Target, acylphosphatase from Aminobacterium colombiense: MKKQVRVLITGHVQGIGFRTSVRRAARRLHVTGWVKNNIDGSVEALFQGELTDVNSLLEWCEKGPFLSCVENVESIWQPLLKEFEDFSIHFE

Starting binder, a nanobody, numbered sequentially along its chain: QVQLVESGGGLVQPGGRLRLSCAASGFTGGIQLVQWYRQSPGTERELVAAIIIRRGETDYGDSVKGRFTISRDNAKTTVYLEMNSLKPEDTATYYCSAIGKRYEYWGRGTQVTVSS

Predicted complex (target, then binder):
Amino acid sequence: MKKQVRVLITGHVQGIGFRTSVRRAARRLHVTGWVKNNIDGSVEALFQGELTDVNSLLEWCEKGPFLSCVENVESIWQPLLKEFEDFSIHFE
Amino acid sequence: QVQLVESGGGLVQPGGRLRLSCAASGFTGGIQLVQWYRQSPGTERELVAAIIIRRGETDYGDSVKGRFTISRDNAKTTVYLEMNSLKPEDTATYYCSAIGKRYEYWGRGTQVTVSS
Repeated sequence: MKKQVRVLITGHVQGIGFRTSVRRAARRLHVTGWVKNNIDGSVEALFQGELTDVNSLLEWCEKGPFLSCVENVESIWQPLLKEFEDFSIHFE
Repeated sequence: QVQLVESGGGLVQPGGRLRLSCAASGFTGGIQLVQWYRQSPGTERELVAAIIIRRGETDYGDSVKGRFTISRDNAKTTVYLEMNSLKPEDTATYYCSAIGKRYEYWGRGTQVTVSS
């Protein structure tokens, strides 16, 4: 069963390729969804996939890519009502 | 030890009502999400209803929206599914699942049969 989680990542996480790195990691782990920068400086994402793959991606987000300083990764498990076919970067 | 126990299934006529319960125990880090799924023989499990325990936010599958209501009992860590206006196509085994931190747990299921 695929699962869905909404993620909010805070710290020094914008302007350093974080979204591109998340997309690369998500695709490697067969996780679909999206990632975006928020106006307040946080990165927000939605991950869909097998529970173990989504958990691996969450662990990756806690470390973040080189040059990031991840202070917190907040996650909220949600019902999966619509499946995404790929992982995309969203503007807004 | 984590346990989920469903109850309240049974045989009911079309248009009838049932209330399912999902009693959870053994969750040391709390429960984030409880979902009801259903499965008929030869089909895949279908998401029926969900509740985010901390916020009380609910969602429903299209086939049951307006007829089913998911709720929680804060005093007993029990989640309910109130099923109204039941139809033969609602016949299935109903399962509850719960996600705490990083793990998902499933109950054994309870049978609901809607038939004349």

The site on the target combines helix residues (L51, N55, L58, E59, E62), strand residues (K3, V73, S75 to W77) and loop residues (M1, Q78 to L81). The binder initially meets the helix with CDR3, W77 with CDR1 and CDR3, and M1 and P79 with framework and CDR2 residues.

All structures and outcomes here come from a prediction model and may not reflect real binding. Each design makes replacements in the baseline, the best binder so far.

Claim: with I to F at position 99, the binder holds the target about as well as before. True or false?

Result: False; it is predicted to bind better. In CDR3, I99 packs only against target W77, whereas F99 also reaches K3 and L51. The larger ring probably fills this mostly nonpolar space more fully. This design becomes the baseline.

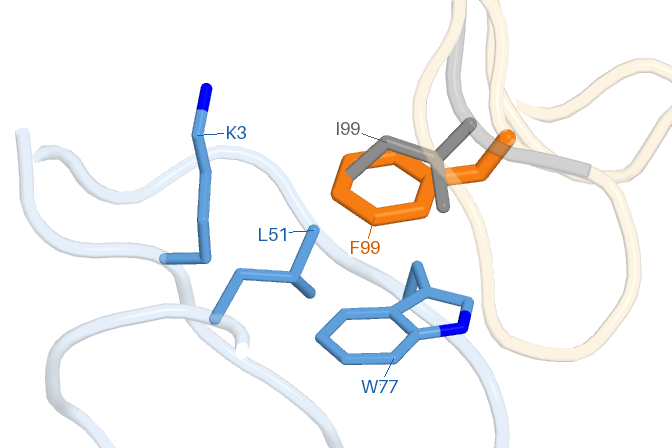
I to F at position 99, with the old side chain gray, the new one orange, and target K3, L51 and W77 blue. Dashes in these pictures mark polar contacts in a single prediction; the text goes by what most predictions agree on, which may be fewer bonds.

Are Q to I at position 32 and R to N at position 102 likely to harm binding?

Result: Yes, predicted binding is weaker. In CDR1, position 32 trades a hydrogen bond to the backbone of target W77 for packing against I76. In CDR3, N102 keeps a backbone hydrogen bond to target N55 but loses arginine's packing against N55 and L58 and its salt bridge to E62. Either change could be responsible, and neither is kept.

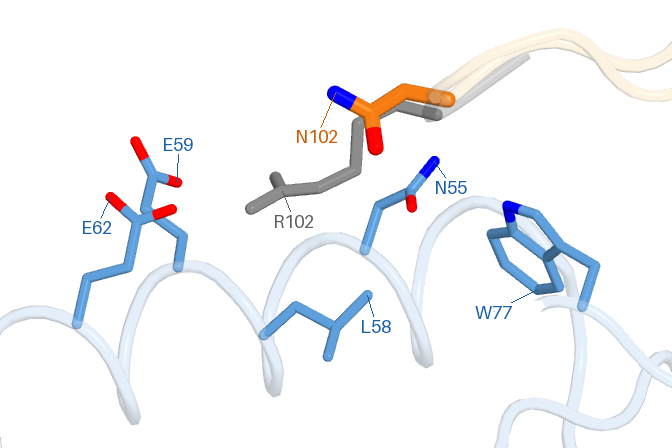
R to N at position 102, with target N55, L58, E59, E62 and W77.

Do G to F at position 29 and F to A at position 99 sacrifice binding strength?

Result: Yes, predicted strength drops sharply, and no reliable pose emerges. G29 in CDR1 has no lasting target contact, while alanine at 99 would remove the ring lying against target K3, L51 and W77. That loss seems the likelier cause. The baseline stays.

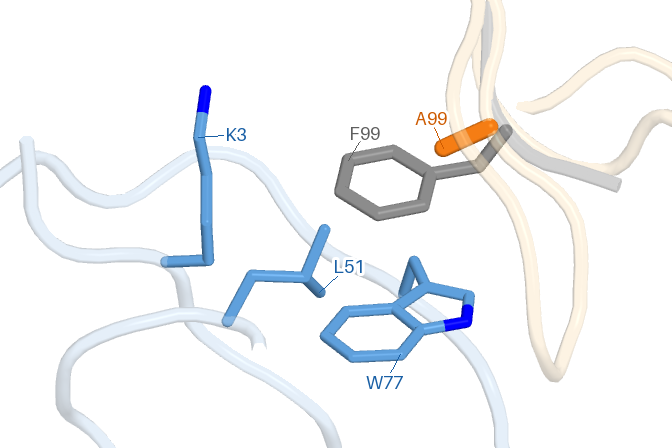
F to A at position 99, overlaid on the baseline pose, with target K3, L51 and W77.

What consequence does K to R at position 101 have for binding?

Result: Essentially none is predicted. This CDR3 residue hydrogen-bonds to target W77 through its own backbone, which either amino acid can supply. The baseline keeps lysine.

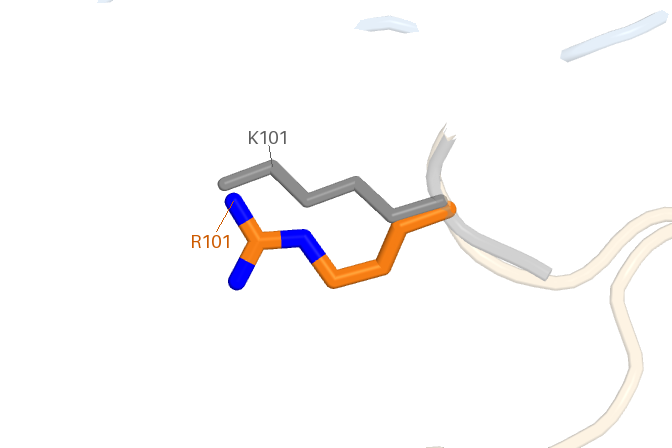
K to R at position 101, with no target residue close enough to draw.

Claim: L to K at position 33, F to Y at position 99 and R to K at position 102 leave binding about equal. True or false?

Result: False; predicted binding is much worse, and the pose is uncertain. L33 in CDR1 rests against target W77, Q78 and P79, where a charge may be unwelcome. Tyrosine adds a hydroxyl near target L51, and lysine may not reproduce arginine's contacts. Their effects cannot be separated, and all are dropped.

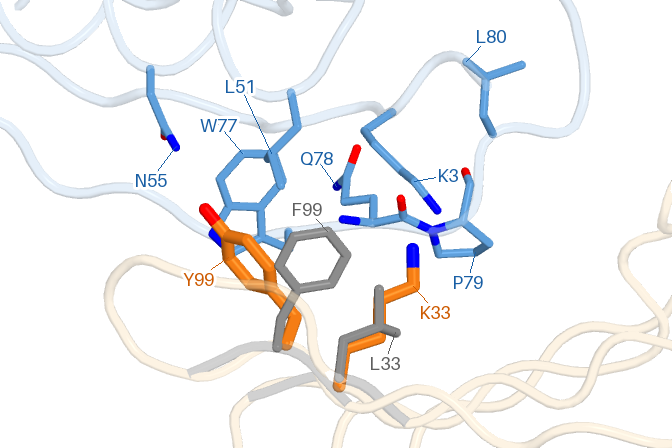
L to K at position 33 and F to Y at position 99, overlaid on the baseline pose, with target K3, L51, N55 and W77 to L80.

Is I to Q at position 52 likely to harm binding?

Result: No, it is predicted to help. In the baseline, I52 of CDR2 has no consistent contact. Q52 hydrogen-bonds to the backbone of target W77, something a hydrocarbon side chain cannot do, which plausibly explains the gain. The replacement is carried forward.

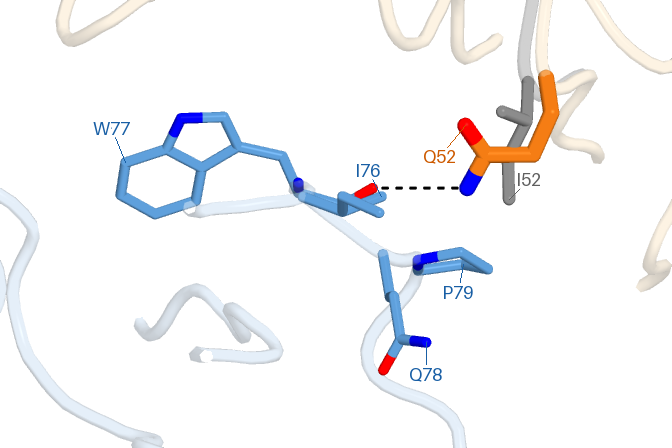
I to Q at position 52, with target I76, W77, Q78 and P79.

Do D to Y at position 59, K to R at position 101 and R to Y at position 102 sacrifice strength?

Result: Yes, predicted strength falls. Y59 in CDR2 packs against target P79 and L81 as aspartate does, and R101 keeps its backbone bond. However, Y102 gives up the helix packing and the salt bridge to target E62, a likely cost, and binder L47 loses touch with target L81. The baseline stands.

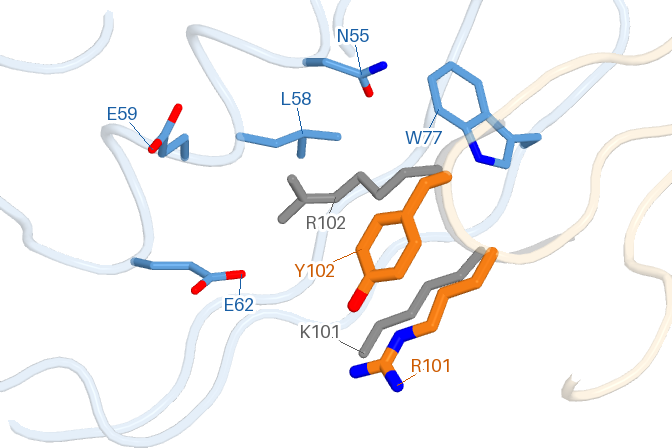
R to Y at position 102 and K to R at position 101, with target N55, L58, E59, E62 and W77.

What consequence does A to V at position 50 have?

Result: Predicted binding becomes far weaker, with no dependable pose. A50 in CDR2 sits against target P79, and the fit apparently leaves no room for two more methyl groups. Alanine stays.

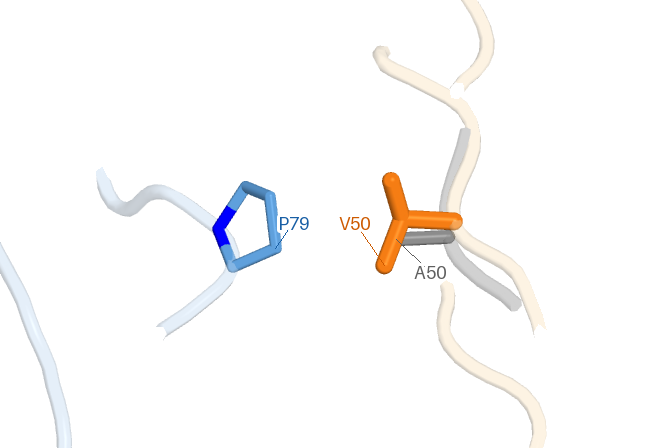
A to V at position 50, with target P79.

Claim: Q to K at position 32, L to R at position 33 and G to L at position 100 leave binding about equal. True or false?

Result: False; binding is predicted to be far worse, and the model cannot place the binder confidently. In the baseline, Q32 bonds to the backbone of target S75 and W77, L33 packs along W77 to P79, and G100 in CDR3 grazes W77. Added charge or crowding could disrupt this cluster. None of the replacements is kept.

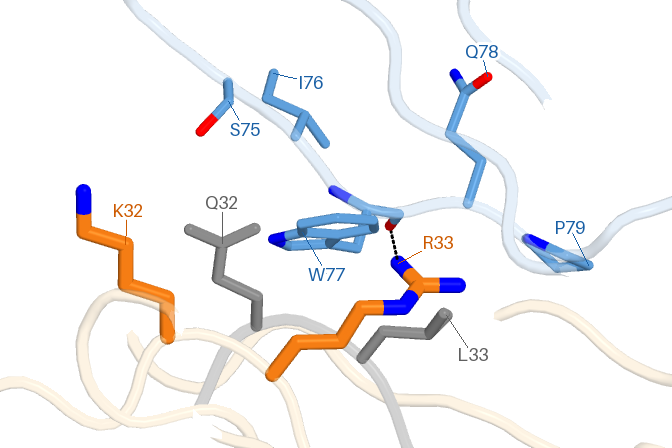
L to R at position 33 and Q to K at position 32, with target S75 to P79.

Is R to G at position 102 likely to be harmful?

Result: Yes, the predicted loss is large. Glycine only brushes target L51 and N55, and all of arginine's interactions disappear. Binder Q32 and K101 also lose their bonds to target W77, and binder E104 its packing against K3. R102 may therefore steady the wider interface, and it stays.

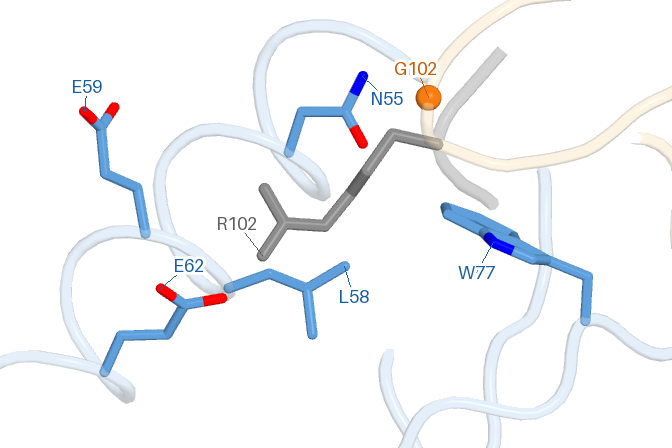
R to G at position 102, with target N55, L58, E59, E62 and W77.

Do D to S at position 59 and Y to K at position 103 sacrifice strength?

Result: No, predicted strength improves. S59 touches target P79 and L81 more lightly than aspartate, and position 103 in CDR3 has no stable contact before or after. Removing a charge beside nonpolar residues might help, but the contacts do not explain the gain. Both replacements enter the baseline.

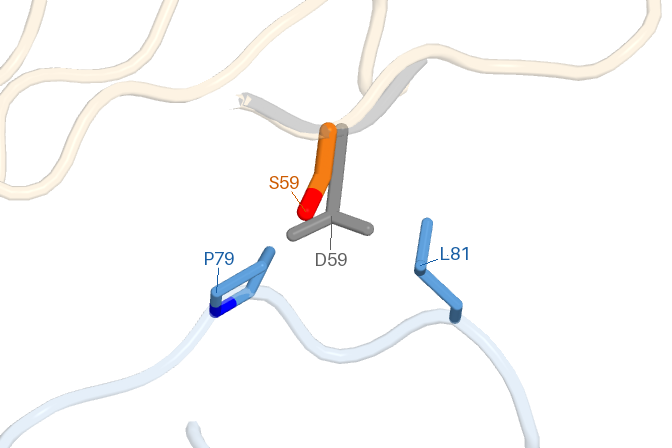
D to S at position 59, with target P79 and L81.

What consequence does G to F at position 29 have on its own?

Result: Predicted binding is about unchanged, and glycine stays. Neither residue engages the target. Although the baseline has since changed, this suggests that losing F99 caused the drop when the two replacements were paired.

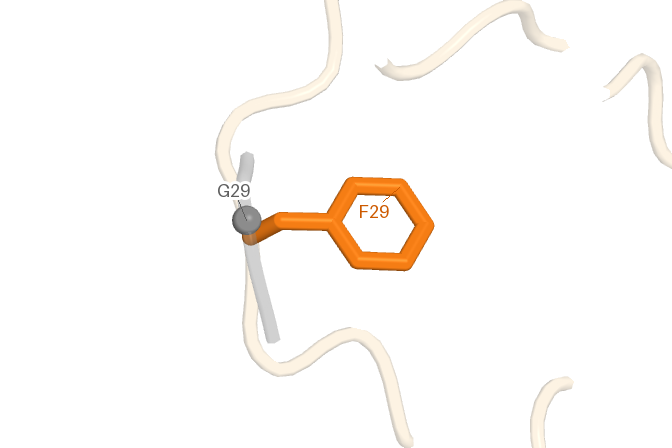
G to F at position 29, with no target residue close enough to draw.

Claim: with R to S at position 55, binding is about equal. True or false?

Result: True, according to the prediction. This CDR2 position makes no lasting contact with either side chain, so its charge seems dispensable. The baseline is unchanged.

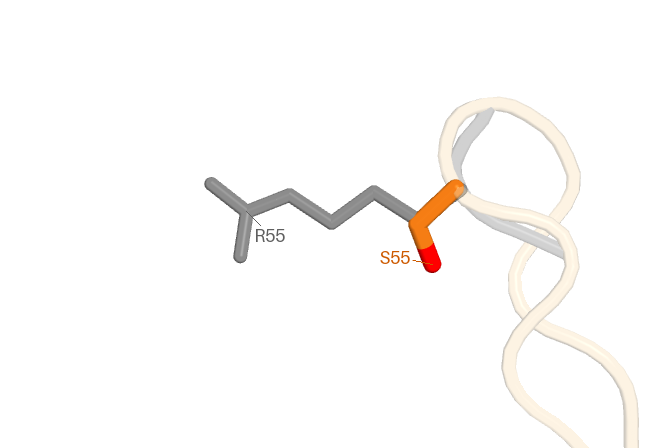
R to S at position 55, with no target residue close enough to draw.

Is R to L at position 102 likely to be harmful?

Result: Yes, weaker binding is expected. Leucine retains the backbone bond to target N55 but loses the packing against N55 and L58 and cannot pair with E62. Arginine's reach and charge both appear useful, so it remains.

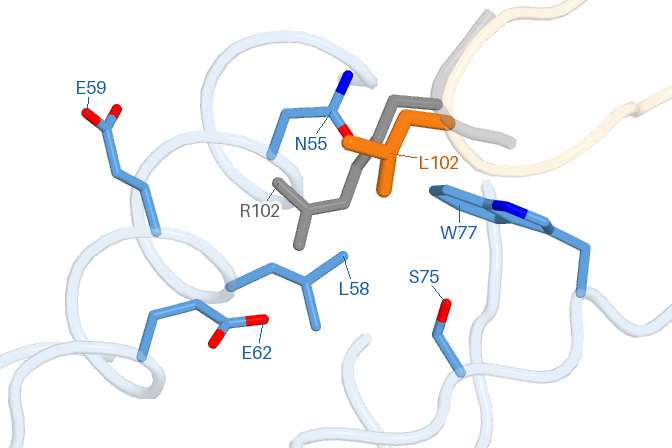
R to L at position 102, with target N55, L58, E59, E62, S75 and W77.

Does Q to N at position 32 sacrifice strength?

Result: No, predicted strength is preserved. The shorter amide loses the hydrogen bonds to the backbone of target S75 and W77, so these seem to contribute little. The baseline keeps glutamine.

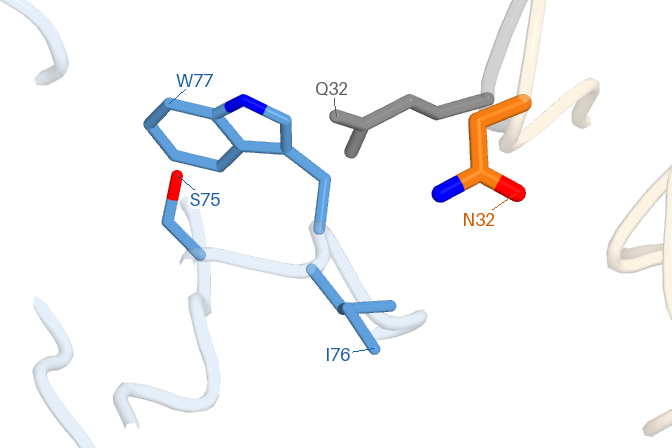
Q to N at position 32, with target S75, I76 and W77.

What consequence do F to W at position 99 and G to W at position 100 have?

Result: Predicted binding becomes much weaker. W99 still packs against target K3, L51 and W77, while W100 loses glycine's faint contact with W77. Binder K101 loses its bond to target W77, and R102 its bond and packing with N55. Two bulky rings may distort CDR3, and the pair is dropped.

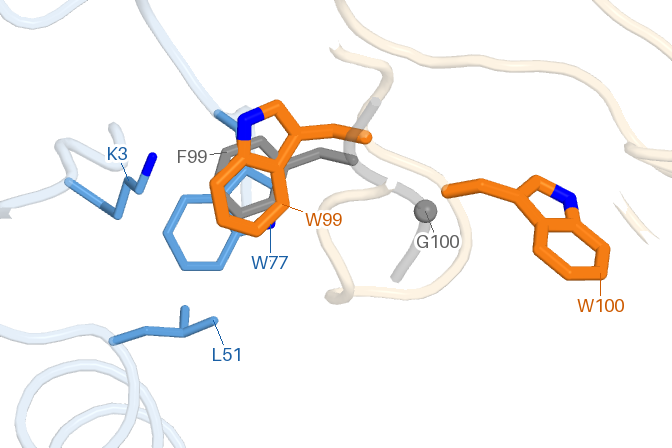
F to W at position 99 and G to W at position 100, with target K3, L51 and W77.

Claim: R to S at position 55, G to Q at position 100 and K to R at position 101 leave binding about equal. True or false?

Result: False; the design is predicted to bind better. S55 and Q100 have no steady contacts, and R101 keeps the backbone bond to target W77. Framework Y37 regains a hydrogen bond to target K3, present in the starting binder, while Q32 loses its bond to W77. The replacements at 55 and 101 were neutral alone, which hints at Q100 or a joint effect, but the cause is not isolated. All three are kept.

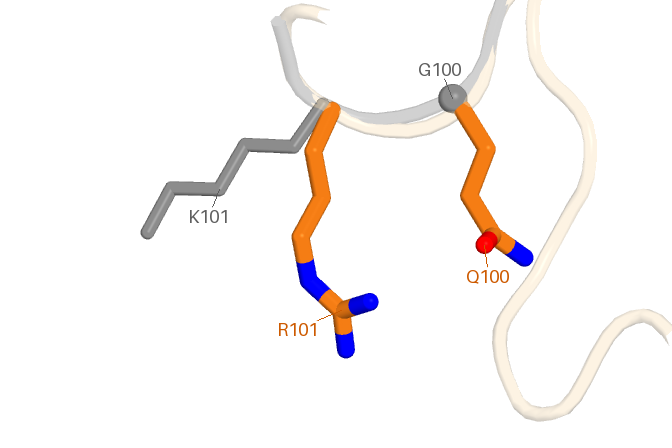
K to R at position 101 and G to Q at position 100, with no target residue close enough to draw.

This design is the best overall, with a confidently modelled interface and far better predicted binding than the start. It carries Q52, S55, S59, F99, Q100, R101 and K103.

Final binder: QVQLVESGGGLVQPGGRLRLSCAASGFTGGIQLVQWYRQSPGTERELVAAIQIRSGETSYGDSVKGRFTISRDNAKTTVYLEMNSLKPEDTATYYCSAFQRRKEYWGRGTQVTVSS

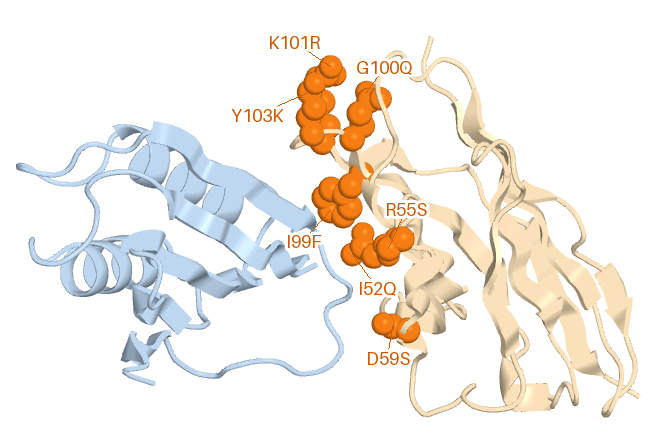
The final complex, with the target pale blue, the binder pale orange, and side chains that differ from the start as orange spheres.

For this target, the predictions favor a binder that surrounds W77. Phenylalanine at binder position 99 packs between target K3, L51 and W77, leucine at 33 lies along W77 to P79, and the Q52 side chain and the backbone at 101 hydrogen-bond to W77. Position 102 needs arginine's long, positive side chain for target N55, L58 and E62, while position 50 should stay small against P79. Binder Y37, E104 and W106 cover target M1 and K3, and L47 and S59 meet P79.

The predictions argue against replacing R102 or enlarging A50. Less certainly, because these replacements came in groups, they disfavor a charge at 33, alanine at 99, and tryptophans at both 99 and 100. Binder positions 29, 32, 55 and 101 appear more forgiving.